How does a small helical protein grip a surface where greasy side chains sit among exposed backbone groups and positive charges? This site on a toxin poses that problem across its strands and loops: covering hydrophobic patches sheds water, but buried polar groups need new partners.

Target toxin: MSTKAIVKSFLQELKQIIKTWDIFFVNRPKNSVQDLADLGITANSRKEIIAQLEIEDYCEGPLPETQFNGKELWIFGKIIKKQEVYIKLTISSATNNAICISFHKAEHPMEFPFKQEIEKL

Starting 63-residue minibinder: SDREARKALNDPEKQDEYFELFARLLEESGSREEAEEAFKREKGMPMSPQPFEVLFIIYLEDQ

Structure prediction before any mutation:
């Protein structure tokens, strides 16, 4: 579990890496862009969604690293047309990598510990 | 070059091609360092750790 300051720091680094080095998407059946077509999400729009992530989109992380060789995994979520979208990311400053490991419709309810309702007055 | 490798890894077909080769080399040698050297030799290009880290993460996800 992370504080807002820690999440902000991760997002700043993520966005800097994406700006300079782009982001890689793992191409596996679970991450099929075709499954997101009804949400208006294309291959190109995934990068835009990730580049615009905010602290309020944070769900969980860094996760335990045992299955990913010491990599810190971060979970974010977006709500698009009332569908929660699960986004799993890792970064490495040493190799200038930003990698999107998962980008798919959530299979379980997601929790957003920093999400606040915006008042419309 | 790293630019070529990065471009290939952003193309789904070439990512699959690179992954299939890297995974085979990794299974044959049992060593990430040996698989990376063999990959560079077979593709005939220099590569830094960055593209190989991506390929290794795909391998771990596939396990």
């Amino acid at each position: 579990m992370s504080t807002k300051a820690i999440v902000k720091s991760f997002l700043q680094e993520l966005k800097q890496i994406i700006k300079t080095w782009d982001i890689f998407f793992v191409n596996r059946p679970k991450n099929s862009v075709q499954d997101l077509a009804d949400l208006g999400i294309t291959a190109n729009s995934r990068k835009e969604i990730i580049a615009q992530l905010e602290i309020e989109d944070y769900c969980e992380g860094p996760l335990p690293e045992t299955q990913f060789n010491g990599k810190e995994l971060w979970i974010f979520g977006k709500i698009i047309k009332k569908q929660e979208v699960y986004i799993k990311l890792t970064i490495s400053s040493a190799t200038n990598n930003a990698i999107c490991i998962s980008f798919h419709k959530a299979e379980h309810p997601m929790e957003f510990p920093f999400k606040q309702e915006i008042e419309k007055l | 070059s790293d630019r070529e490798a990065r471009k290939a890894l952003n193309d789904p077909e070439k990512q699959d091609e690179y992954f299939e080769l890297f995974a085979r080399l990794l299974e044959e040698s049992g060593s990430r360092e040996e698989a990376e050297e063999a990959f560079k030799r077979e593709k005939g290009m220099p590569m830094s750790p960055q593209p190989f880290e991506v390929l290794f993460i795909i391998y771990l996800e596939d396990q």

Every structure and outcome here is computed, with nothing measured at the bench. Residues are the binder's unless marked as the target's.

Initially, helix 1 rests on target F24, helix 2 meets target N27 and R28, and helix 4 crosses target F68, K71 and I99. Each candidate is made from the incumbent, the best design so far, and replaces it only by coming out ahead.

What does E61→A in helix 4 do?

Result: The calculation favors it, and it becomes the incumbent. Alanine still lies against target F68, perhaps sparing the cost of a charge beside that ring. Elsewhere, P12 meets target N27, and D16 trades its hydrogen bond there for a salt bridge with target K30.

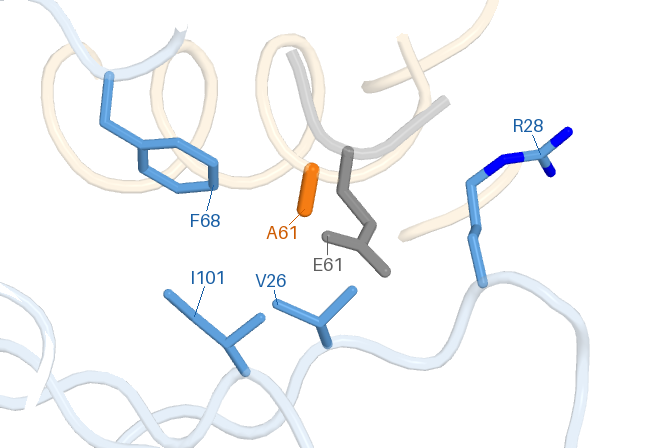
E61→A, with the old side chain gray, the new one orange, and target V26, R28, F68 and I101 blue. The close-ups each come from a single predicted structure, whose polar contacts are dashed; the text follows the consensus of the predictions, so the two can differ.

How does I57→T fare on the same helix?

Result: It comes out behind in the prediction. Threonine still touches target I99 and I101, but its hydroxyl may suit them less in this design. Helix 2 also loses contacts with target R28 and K30.

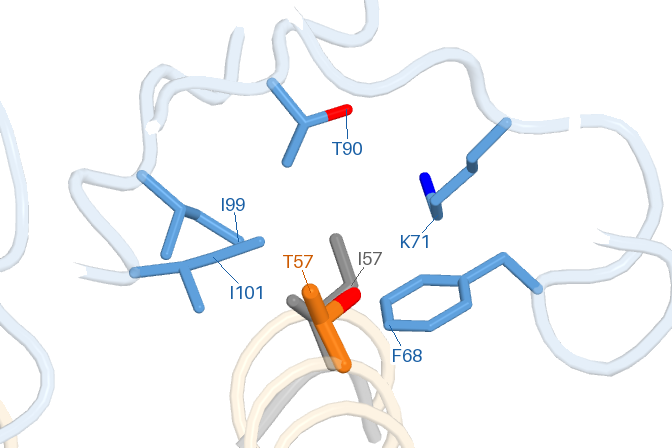
I57→T with target F68, I99 and I101.

What about adding a hydroxyl to helix 4 with F56→Y?

Result: The prediction is essentially unchanged, so F56 stays. Phenylalanine has no consistent target partner, and tyrosine only grazes target N69, while E53 loses hydrogen bonds to target T95 and N97.

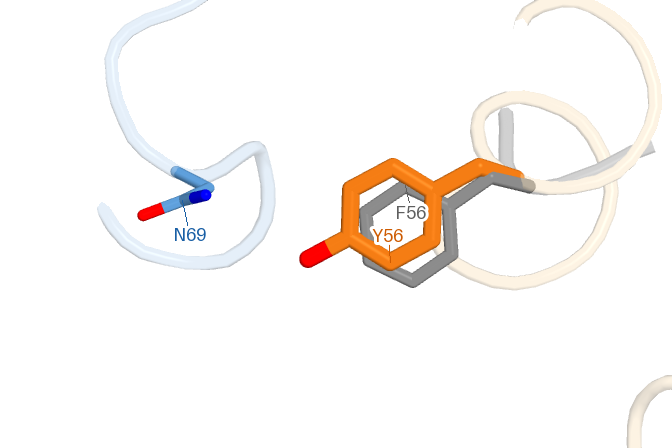
F56→Y with target N69.

What if E53→R reverses a charge on helix 4?

Result: By the model, this candidate is far less likely to bind. Glutamate pairs with target K71 and hydrogen-bonds to target S92, T95 and N97. With arginine the binder cannot be placed reliably, plausibly because like charges repel.

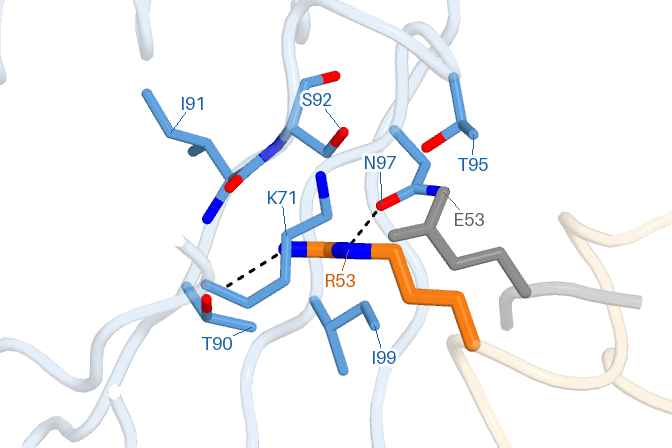
E53→R with target K71, S92, T95 and N97.

How does Q50→D, a turn earlier, compare?

Result: The calculation disfavors it. The backbone hydrogen bond to target N97 survives, but the side-chain one disappears. Aspartate, now against target T95, may lack glutamine's reach or its hydrogen-bond donor.

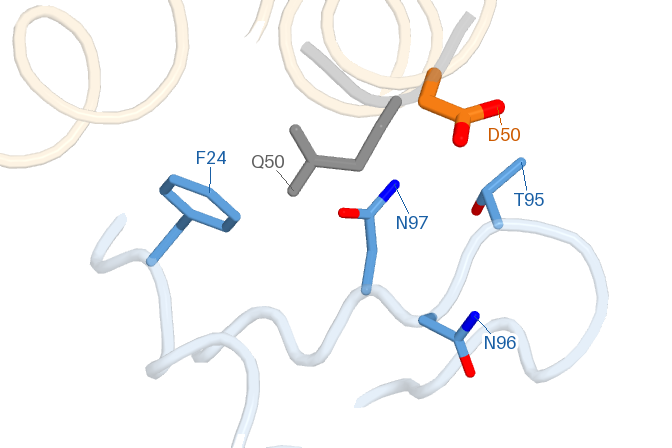
Q50→D with target T95, N96 and N97.

What follows from P12→H in helix 2?

Result: It is predicted to destabilize the complex greatly. Histidine keeps proline's contact with target N27 and adds a hydrogen bond, but D16 loses its salt bridges and F19 leaves target R28. Proline's rigidity may help position this helix.

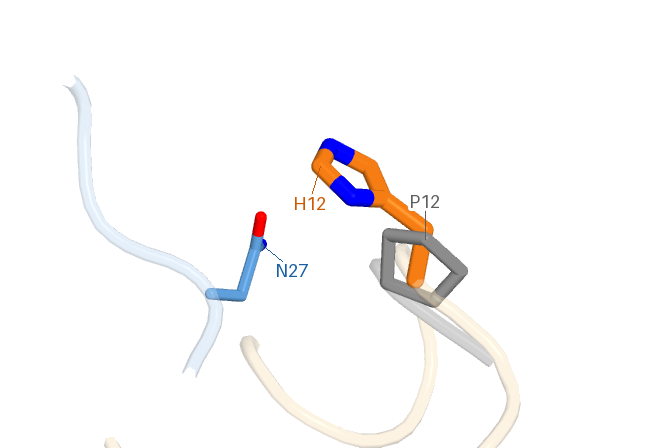
P12→H with target N27.

Suppose Q15→R in helix 2 accompanies P51→V, A61→F and D62→N in helix 4?

Result: The combination falls far behind in the prediction, with no dependable binding arrangement. In the incumbent, Q15 hydrogen-bonds to the backbone of target F25 and N27, A61 touches target F68, and D62 pairs with target R28. No single mutation can be blamed.

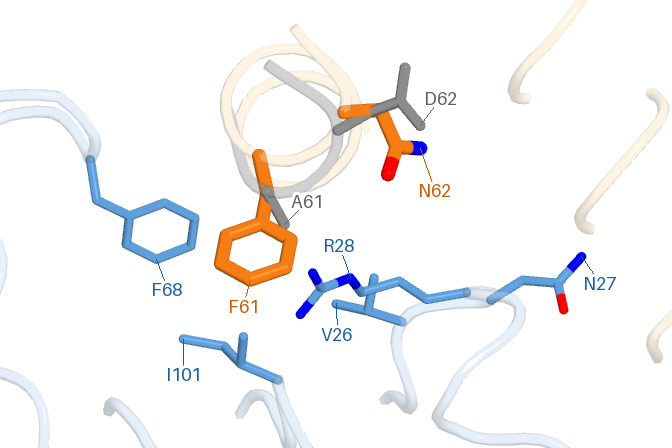
A61→F and D62→N with target V26, R28 and F68.

What do R6→E and L9→M do together in helix 1?

Result: They are strongly disfavored by the calculation. Both original residues lean on target F24, and the altered binder finds no convincing placement. Charge reversal, changed packing or both could be responsible.

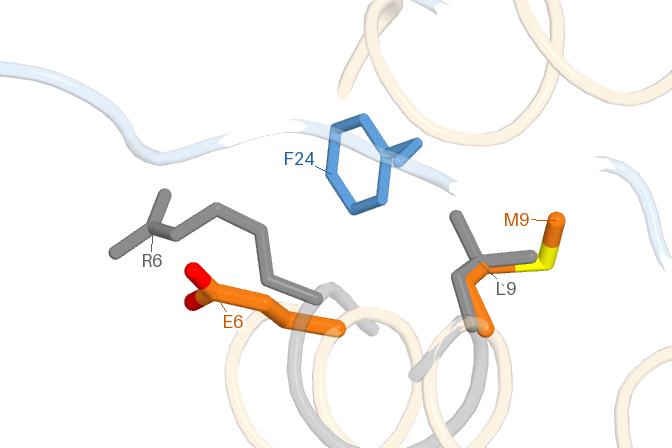
R6→E and L9→M with target F24.

How does an aromatic ring fare in helix 4, through L60→F?

Result: Binding is less likely, by the model. Either side chain contacts target F68, so the ring gains no partner, while helix 2 loses contacts with target R28 and K30. The bulk may shift the binder.

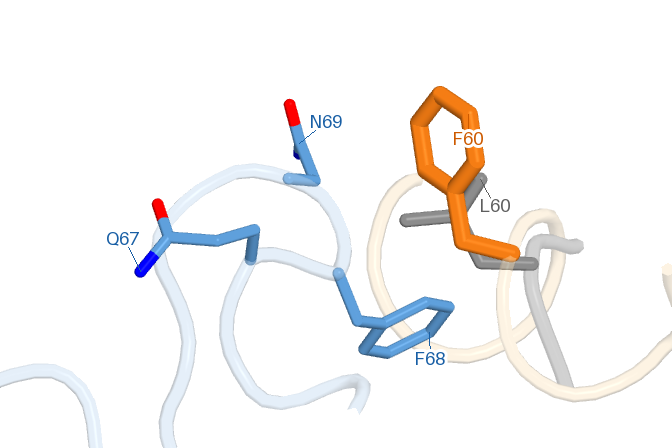
L60→F with target Q67, F68 and N69.

And P49→I, early in helix 4?

Result: The prediction puts it far behind. Isoleucine settles against target T95, which proline only brushes, but P12 leaves target N27 and D16 leaves target K30. Proline may matter more for backbone shape than for contact.

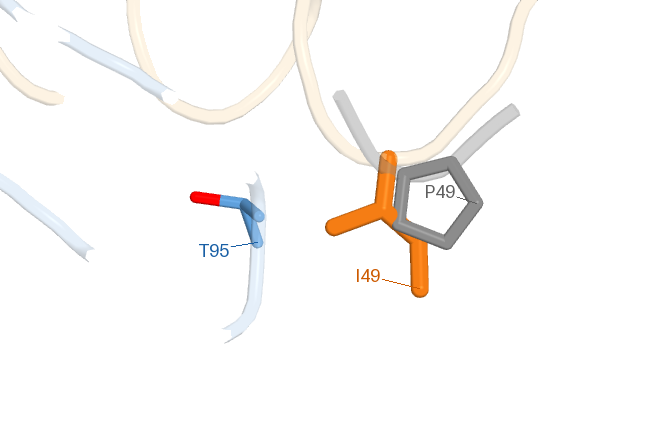
P49→I with target T95.

What happens when N10→Q lengthens an amide in helix 1?

Result: It is predicted to stabilize the complex and is carried forward. Glutamine keeps the contact with target F24 and adds a hydrogen bond to the backbone of target I23, probably thanks to its extra methylene.

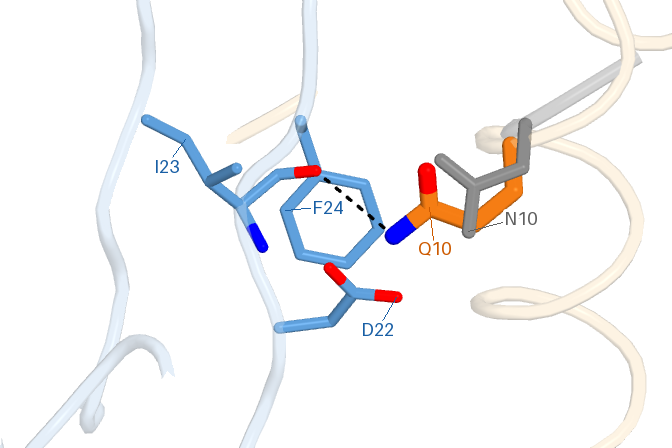
N10→Q with target D22, I23 and F24.

What if E53→T makes that helix 4 position neutral?

Result: The candidate is disfavored by the calculation. Threonine merely skims target S92 and T95, giving up the salt bridge with target K71 and hydrogen bonds to target T95 and N97. As with arginine, the missing carboxylate seems to matter.

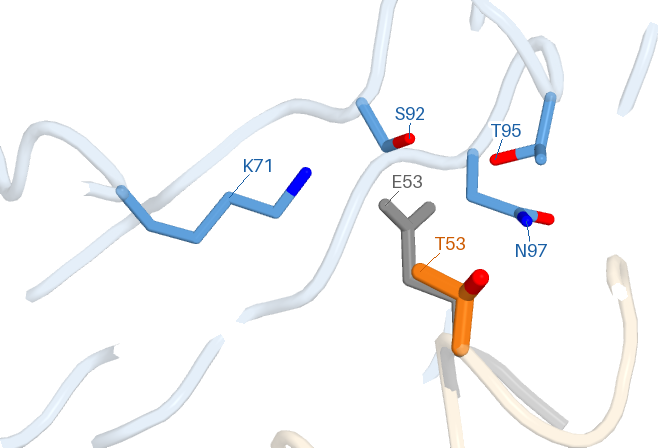
E53→T with target K71, S92, T95 and N97.

What does V54→F do at the next position along?

Result: It comes out far behind in the prediction. Valine sits against target F24 and I99, and phenylalanine keeps both while reaching target F25 and V26. Yet D16 loses its salt bridges with target R28 and K30, and F19 leaves target R28, suggesting that the ring wedges the partners apart.

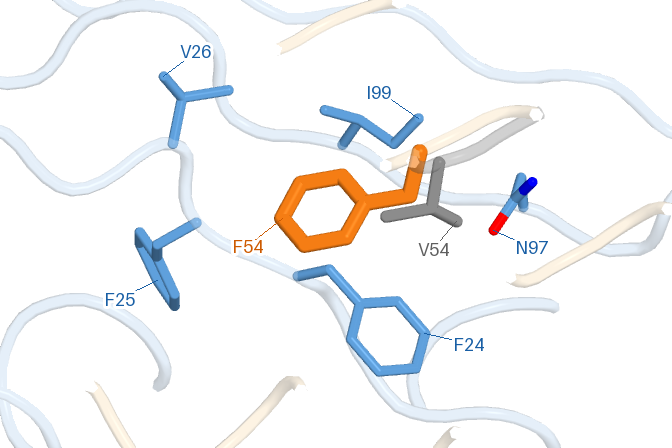
V54→F with target F24, F25, V26 and I99.

How do Q10→N, E34→A, E53→D and A61→E fare, across helices 1, 3 and 4?

Result: Together they make binding far less likely, by the model. N10 loses the hydrogen bond to target I23, while position 34 stays off the interface. D53 still pairs with target K71, and E61 gains salt bridges with target K30 and K88. Undoing earlier gains may explain the drop, but no mutation is isolated.

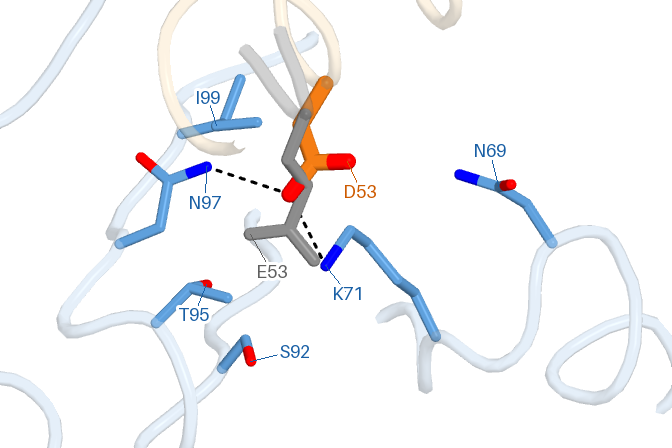
E53→D with target K71, S92, T95 and N97.

What about L9→M in helix 1 with F19→M in helix 2?

Result: The pair is predicted to destabilize the complex. M9 touches target F24 as leucine does, but M19 drops phenylalanine's contact with target R28, and D16 loses its salt bridges. Either mutation could be responsible.

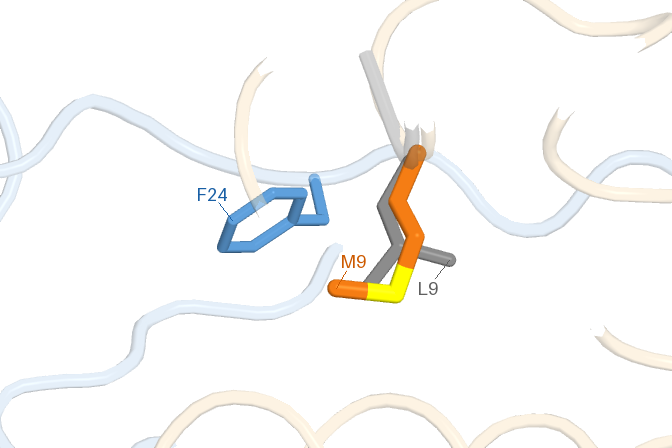
L9→M with target F24.

What comes of F19→A in helix 2 with D62→N in helix 4?

Result: This candidate comes out ahead in the prediction and becomes the incumbent. Position 19 stops touching target R28, and position 62 goes from a salt bridge with it to a glancing contact. D16 exchanges its salt bridges for a hydrogen bond to target N27. These contacts do not explain the gain, but they suggest that pairing with target R28 is dispensable.

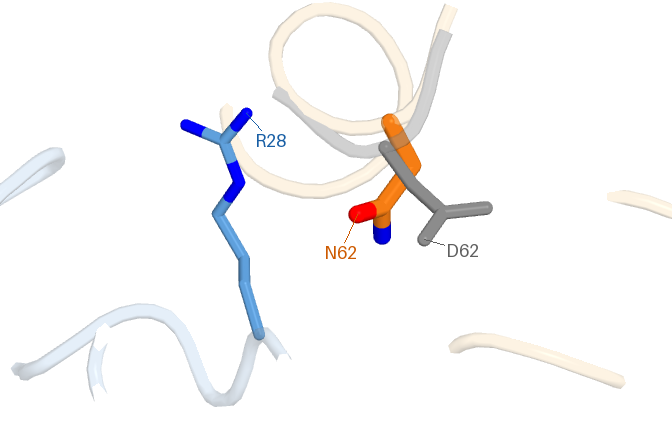
D62→N with target R28.

How does helix 4 respond to P51→M, F52→L, E53→D and I57→T?

Result: The calculation favors the set, and all four are carried forward. M51 reaches target F24, where proline has no regular partner, while position 52 stays off the interface. D53 keeps the salt bridge with target K71 and gains hydrogen bonds to target T95 and N97. T57 stays against target K71 and I99 but leaves target T90 and I101. Since I57→T alone falls behind, its companions may offset it or change its setting, though none can be credited separately.

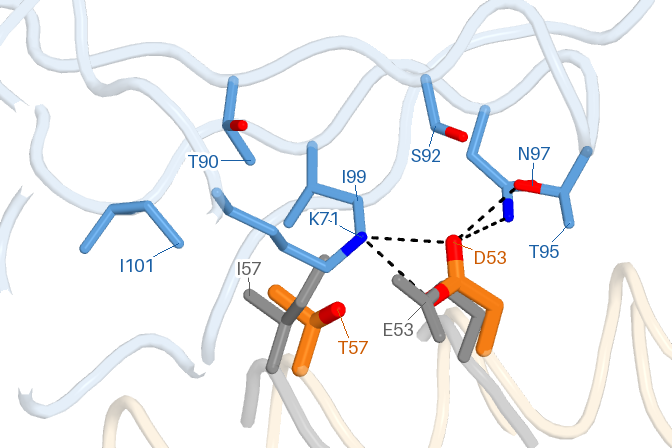
I57→T and E53→D with target K71, T95, N97 and I99.

What does L9→F do in helix 1?

Result: By the model, it is far less likely to bind. Both side chains rest on target F24, and Q50 even gains contacts with target T95 and N97, so the contacts leave the drop unexplained.

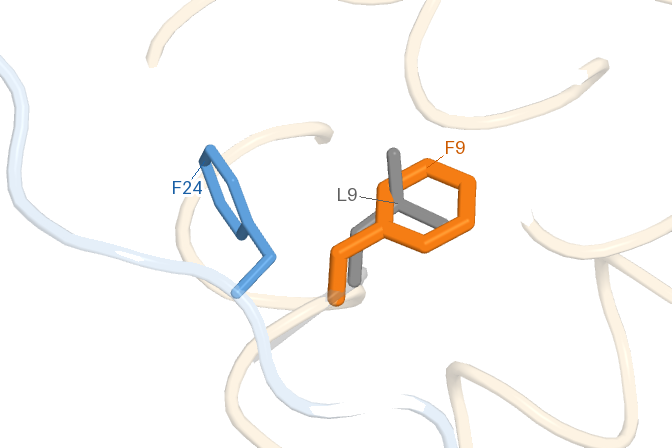
L9→F with target F24.

The best design overall carries N10→Q, F19→A, P51→M, F52→L, E53→D, I57→T, E61→A and D62→N. It comes out far ahead of the start in the prediction, with a confidently modelled interface.

Final minibinder: SDREARKALQDPEKQDEYAELFARLLEESGSREEAEEAFKREKGMPMSPQMLDVLFTIYLANQ

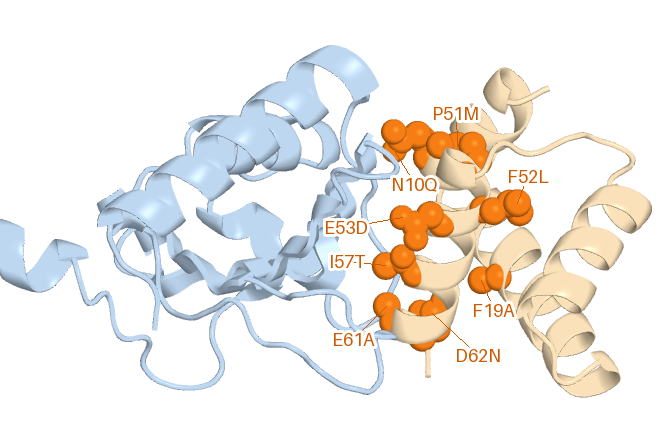
The final complex, with the target pale blue, the binder pale orange, and side chains that differ from the start as orange spheres.

What, then, does this target want? The predictions favor surrounding target F24 with R6, L9, Q10, M51 and a compact V54, and covering target F68 with L60 and a small, uncharged A61. They favor glutamines at 10, 15 and 50, whose amides reach exposed target backbone, and a carboxylate at 53 facing target K71, T95 and N97.

The predictions disfavor removing or reversing that charge, putting aspartate at 50, replacing the prolines at 12 and 49, and introducing phenylalanine at 9, 54 or 60. Extra contacts alone do not put a candidate ahead, and side chains sized to their space appear to matter more.